Biochemist: The target is a glutaredoxin domain-containing protein from Bacillaceae: MRHRNVEVFISDNCKQSEQVMDQLDKWNISYSVKNITNSPAVLKEMQAHSVYSTPLVLVNGEKVHGFQKNKLQQMLGLINRMHSSRTQFSY

The starting binder is a nanobody: EVQLVESGGGLVQPGGSLTLSCAASGFSLRFYPAAWYRQAPGKKRELVAGISRRGGTSYMDSVKGRFTISRDNAKNSVYLQMNSLRAEDTAVYYCATSQSSLTFTPGVWGQGTLVTVSS

Predicted complex (target, then binder):
Amino acid sequence: MRHRNVEVFISDNCKQSEQVMDQLDKWNISYSVKNITNSPAVLKEMQAHSVYSTPLVLVNGEKVHGFQKNKLQQMLGLINRMHSSRTQFSY
Amino acid sequence: EVQLVESGGGLVQPGGSLTLSCAASGFSLRFYPAAWYRQAPGKKRELVAGISRRGGTSYMDSVKGRFTISRDNAKNSVYLQMNSLRAEDTAVYYCATSQSSLTFTPGVWGQGTLVTVSS
């Protein structure tokens, strides 16, 4: 299996954290989860990336703050199907 | 404090059934894959069943068709329904969460609950 190092910093009761994990699951991307809730060490780890709220996604160390689907898709090397569909349908 | 607590173990006759429960406190289970492991005396701890965040399940071969893992995120709990129990199922059963979404990499462990299958 090709190694991608995907880490997701989350917190409890964070809707965008769930959205990130749901989307990564749909793409069948392996990731590890770091939950800042009740974990000062994990919070400090996230803040060392100059990020102060969840979610934070690290793709091979490159950060994506918040749920940014298109940016994640590009960083993970996933094909953008919307562009192909628009071409097929007369733009 | 983050904690997993198993319950439901006990003494049961061969062919019997038990339901194991695992309650989480201090964190929300819904963000993690979870699994049941077991360890018989003098044996290595082994993965029995796993469940993904979205409910996909996997089982070791010897328990397929007899055991069912499930989760109830509203109750912050994971369950193992064990049917058609056999003497070789005797073990301490442990609940664990996974740190990784696709492979079970245990992060938090419970203290275990003893299941004894004996006449």

How does it sit on the target?

Structural biologist: It has no reliably predicted placement. All the structures here are computed, so every effect on binding is a prediction rather than a measurement. Residues are numbered sequentially along each chain, not by an antibody scheme.

Biochemist: The first trial is F31I+R53H, in CDR1 and CDR2. What happens?

Structural biologist: Predicted binding is weaker than for the start. The binder trades an aromatic ring for a branched chain, and an arginine for a shorter, mostly neutral histidine. Neither design has a dependable pose, so contacts cannot explain the result.

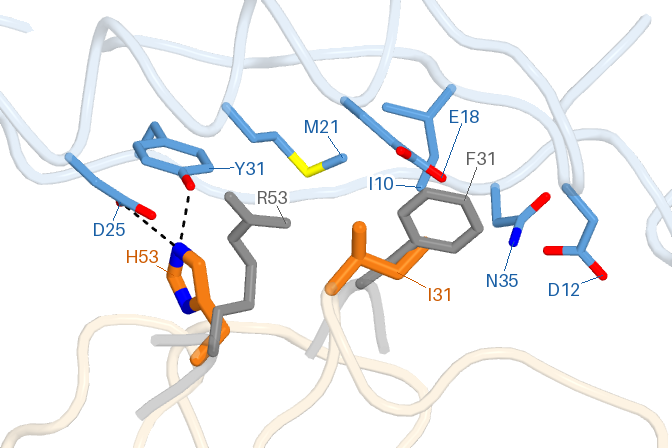
F31I+R53H, with old side chains gray, new ones orange and target residues blue, including Ile10, Glu18, Met21 and Asp25. Here and below, any dashes link polar atoms that lie close in one sampled model; the description keeps to bonds found in a majority of the models.

Biochemist: What about Y32F, in CDR1?

Structural biologist: Computed binding goes down. Only a hydroxyl is removed, which suggests that it is useful, but the placement is too uncertain to assign it a partner.

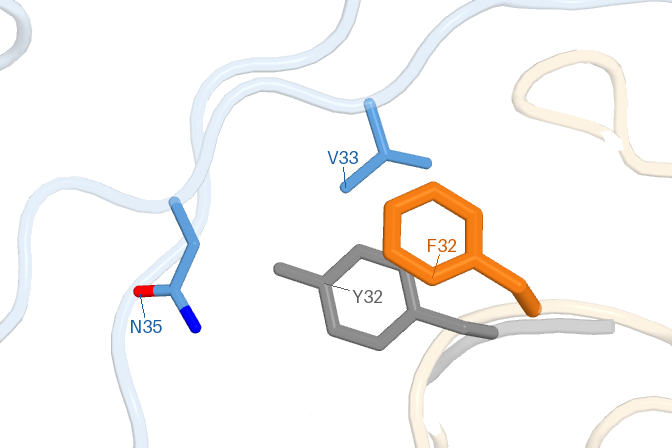
Y32F beside target Val33 and Asn35.

Biochemist: And S101D, in CDR3?

Structural biologist: Predicted binding is weaker again, so the start remains the best design so far. A small neutral side chain becomes negatively charged, with no trustworthy pose to show what that charge meets.

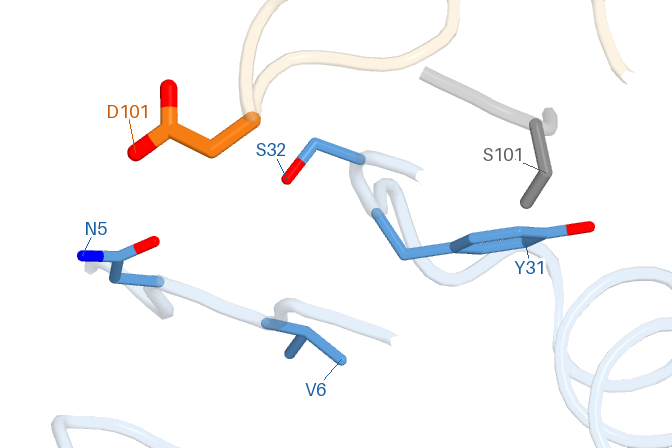
S101D near target Tyr31 and Ser32, with the old binder laid onto the new pose.

Biochemist: What does S100T do, one position earlier?

Structural biologist: Computed binding goes up, making this the best design so far. The nanobody now has a credible pose, with its Thr100 resting against Ser32 on a target strand. Threonine keeps the hydroxyl, adds a methyl group and favors an extended backbone, so it may help CDR3 lie along that strand.

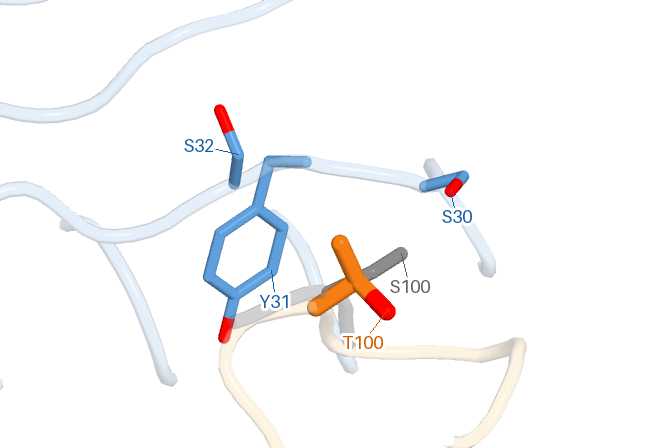
S100T with target Ser30, Tyr31 and Ser32.

Biochemist: With Thr100 carried forward, how does R53N+R54Q in CDR2 fare?

Structural biologist: Predicted binding is much weaker, and the pose becomes uncertain. Beforehand, binder Arg53 forms salt bridges with Asp22 and Asp25 on a target helix, lies against target Met21, and hydrogen bonds to that residue's backbone and to target Tyr31. Binder Arg54 leans on target Asp25 and Lys26. Shorter, neutral amides probably suit this acidic patch poorly, though the two effects are not separated.

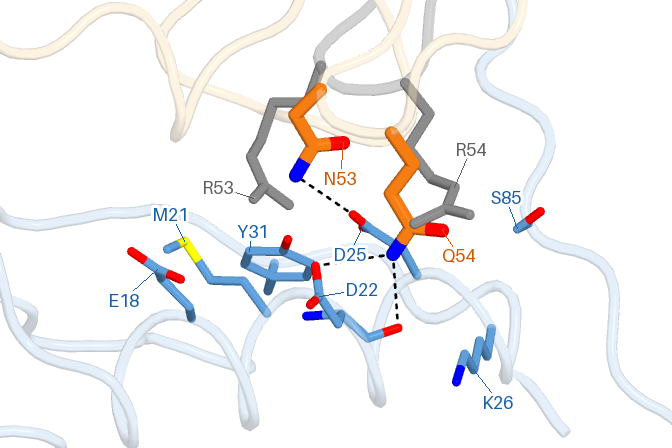
R53N+R54Q with target Met21, Asp22, Asp25, Lys26 and Tyr31.

Biochemist: What about R54G+Q99H, spanning CDR2 and CDR3?

Structural biologist: Computed binding is essentially unchanged, and neither mutation is kept. Binder Gly54 gives up the arginine's contacts, and Arg53 loses its bond to the target's Met21 backbone. Binder His99 pairs backbone to backbone with target Val33, just as glutamine does. Unless the mutations offset each other, Arg54 seems dispensable.

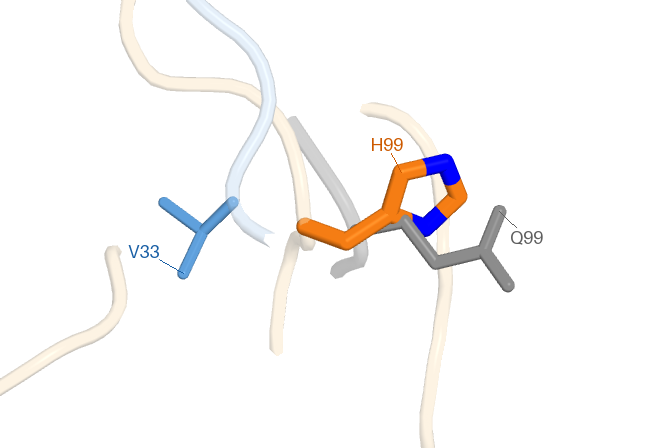
Q99H beside target Val33.

Biochemist: And S28R+L102S, in CDR1 and CDR3?

Structural biologist: That pair weakens predicted binding. Binder residue 28 only grazes target Asp12 either way. Binder Leu102 covers target loop residues Ile29 and Ser30, whereas serine reaches only Ser30, albeit with a hydrogen bond. Binder Phe31 also loses contact with target Glu18, and binder Tyr32 its hydrogen bond to target Asn35. The new bond apparently cannot repay those losses.

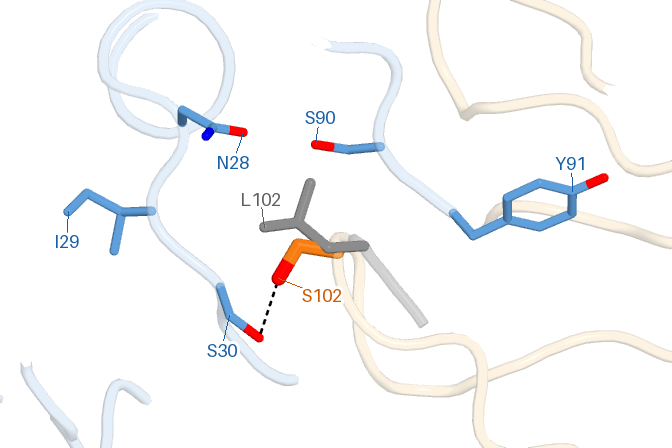
L102S with target Asn28, Ile29 and Ser30.

Biochemist: How does G26A+F31L, within CDR1, compare?

Structural biologist: Predicted binding is much stronger, and this becomes the best design so far. Binder Ala26, like glycine, only brushes target Asn38. Binder Leu31 meets the same target residues as phenylalanine: Ile10, Asp12, Glu18 and Met21. Binder Arg53 even loses its bond to the Met21 backbone, so the contacts don't explain the gain. Leucine may fit better, or alanine may steady the loop.

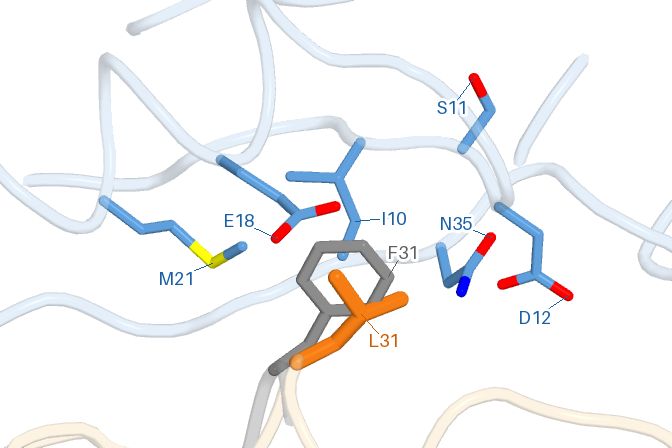
F31L among target Ile10, Asp12, Glu18 and Met21.

Biochemist: On that background, what does S101K do?

Structural biologist: Computed binding goes down sharply, and the binder has no clear placement. Its Ser101 sits against target Tyr31 and hydrogen bonds to the backbone of target Ile29 and Tyr31, besides pairing with Tyr31 through its own backbone. Lysine is probably too long to reproduce those close hydroxyl bonds.

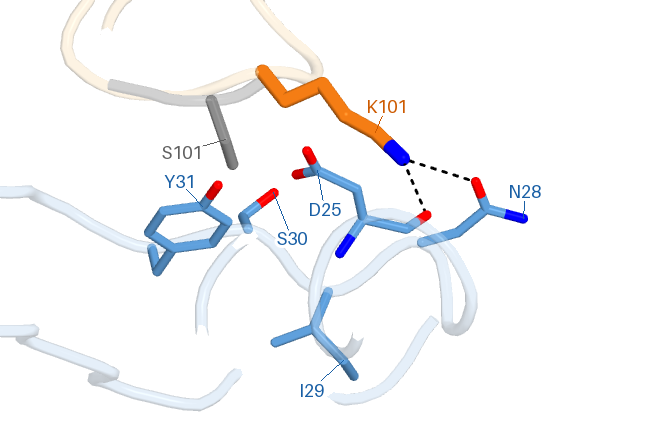
S101K with target Asp25, Ile29, Ser30 and Tyr31.

Biochemist: What about L31N+T100S?

Structural biologist: Predicted binding is far weaker. Binder Asn31 still meets target Ile10 and Met21 and hydrogen bonds to Asp12, but loses Glu18. Binder Ser100 only skims target Tyr31 and Ser32. Although binder Ser28 gains contacts with target Asp12, I suspect that nonpolar packing is worth more here than added hydrogen bonds.

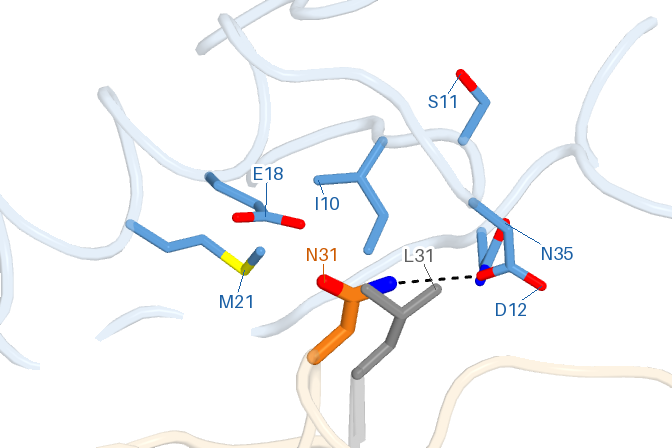
L31N with target Ile10, Asp12, Glu18 and Met21.

Biochemist: And Y32M on its own?

Structural biologist: Computed binding goes down. Binder Tyr32 hydrogen bonds to target Asn35, while methionine hardly reaches that residue or Val33. Binder Ala26 and Ser28 gain contacts, but Ser101 loses its bond to the target's Ile29 backbone. Together with Y32F, this points to a role for the tyrosine hydroxyl.

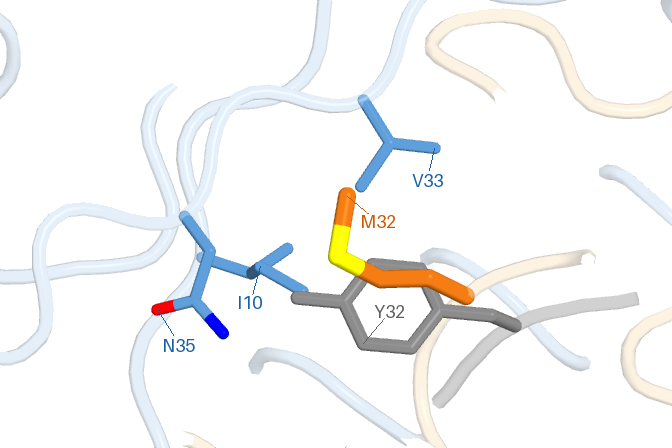
Y32M near target Ile10, Val33 and Asn35.

Biochemist: How does T100L+S101M come out?

Structural biologist: It brings a large drop in predicted binding. Binder Leu100 still touches target Ser32. Binder Met101 keeps the backbone pairing and lies against target Met21, Tyr31 and Val33, but the serine's side-chain bonds are gone. Elsewhere, binder Ser28 gains a bond to target Asp12, and binder Arg54 leaves target Asp25. The missing Ser101 hydroxyl is a plausible cause, though leucine may contribute.

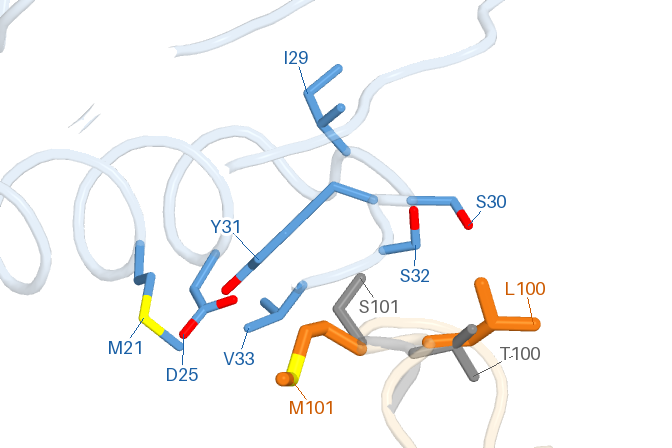
T100L+S101M with target Met21, Ile29, Tyr31, Ser32 and Val33.

Biochemist: What happens with F27N+S101V?

Structural biologist: Computed binding falls steeply, leaving no dependable pose. Binder Phe27, in CDR1, has only a glancing contact with target Asp12, though it could support its own loop. Valine at binder position 101 is fairly small but has no hydroxyl, so compactness alone may be insufficient. Either mutation could be responsible.

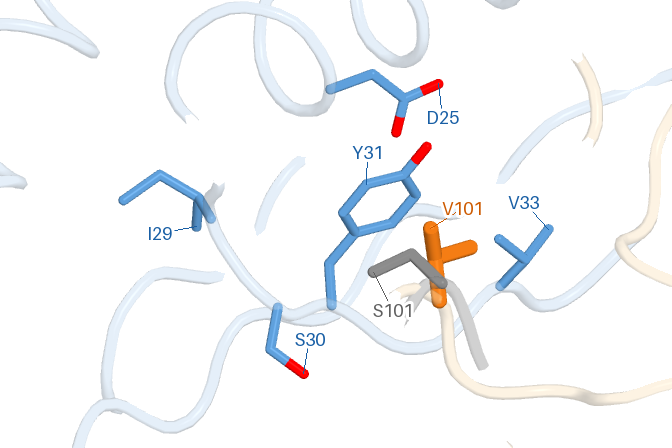
S101V with target Ile29, Ser30 and Tyr31.

Biochemist: And F27M+Q99N?

Structural biologist: Predicted binding is stronger, so both mutations join the best design so far. Binder Met27 makes no persistent target contact, and Asn99 retains glutamine's backbone hydrogen bond with target Val33. These contacts don't account for the improvement or show which mutation supplies it.

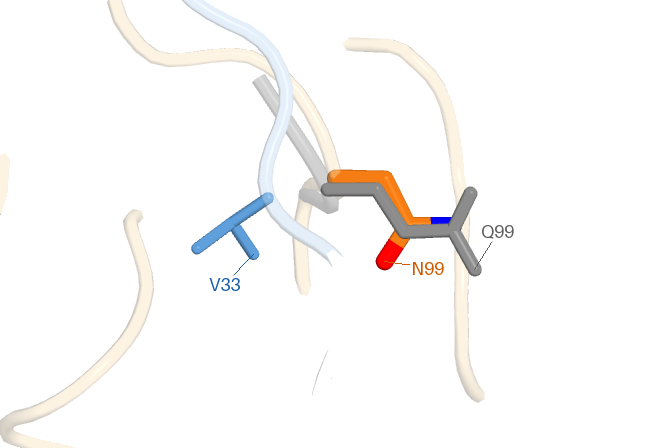
Q99N beside target Val33, with the old binder laid onto the new pose.

Biochemist: From there, what does S101Y do?

Structural biologist: Computed binding goes down a long way. Binder Tyr101 keeps the backbone pairing with target Tyr31, contacts that residue and Val33, and bonds through its backbone to target Ser30. Binder Arg54 gains a salt bridge to target Asp22, and binder Asn99 a bond to the Val33 backbone. However, the serine's hydroxyl bonds disappear and binder Leu31 parts from target Met21, which probably outweighs those gains.

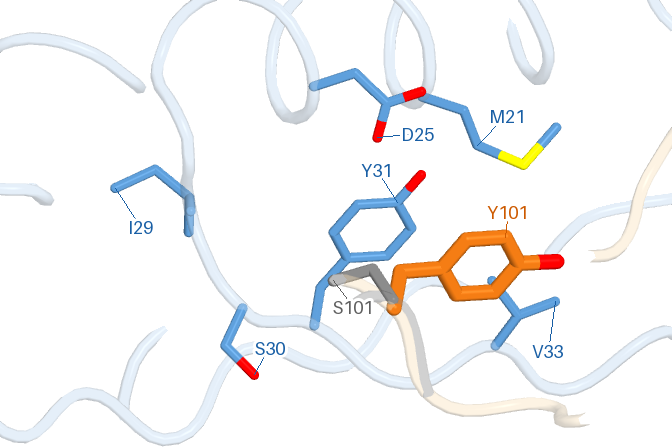
S101Y with target Met21, Ile29, Ser30, Tyr31 and Val33.

Biochemist: What about L31I+N99V?

Structural biologist: Predicted binding is much weaker. Binder Ile31 holds on to target Glu18 and Met21 but loses Ile10, while binder Val99 preserves the backbone bond with target Val33. Both new side chains branch next to the backbone, and that shape may fit poorly at either site.

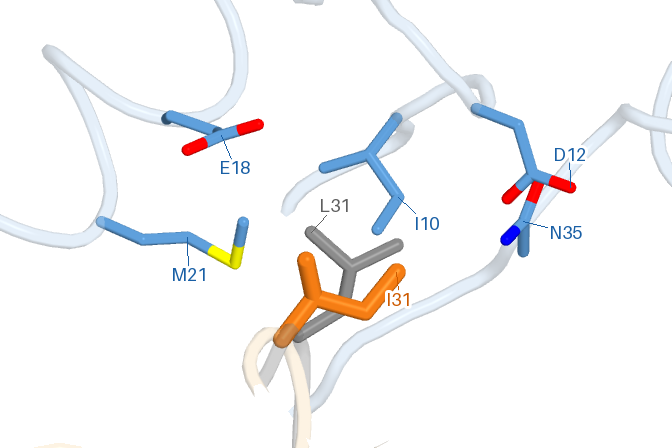
L31I with target Ile10, Glu18 and Met21.

Biochemist: Which design ranks highest overall?

Structural biologist: The one carrying G26A+F27M+F31L+Q99N+S100T, which has a confidently modelled interface and much stronger predicted binding than the start. Its sequence is: EVQLVESGGGLVQPGGSLTLSCAASAMSLRLYPAAWYRQAPGKKRELVAGISRRGGTSYMDSVKGRFTISRDNAKNSVYLQMNSLRAEDTAVYYCATSNTSLTFTPGVWGQGTLVTVSS

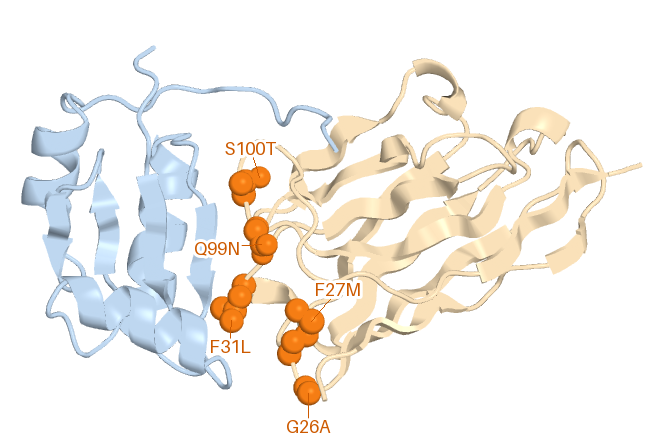
The whole final complex, with the target pale blue, the binder pale orange and side chains that differ from the start as orange spheres.

Biochemist: So what does this target want from a binder?

Structural biologist: The predictions favor a CDR3 that runs along the target from Asn28 to Val33. Binder Asn99 pairs with the target backbone, Thr100 rests on target Ser32, and binder Leu102 covers the adjoining target loop. The clearest preference is for serine at binder position 101, whose hydroxyl reaches the backbone of target Ile29 and Tyr31.

In CDR1, they favor Leu31 against target Ile10, Glu18 and Met21, and binder Tyr32 bonded to target Asn35. Positive charge complements the acidic helix: binder Arg53 bridges to target Asp22 and Asp25, and binder Arg30, which no trial varies, to target Glu18. Binder Arg54 appears less important. The preferences at binder positions 31, 53, 99 and 102 are less certain because they rest on paired mutations.

The predictions argue against charged, bulky or nonpolar replacements for binder Ser101, dropping the Tyr32 hydroxyl, neutralizing both CDR2 arginines, and probably asparagine or isoleucine at position 31. Extra contacts are no guarantee of stronger predicted binding when they come at the cost of these interactions.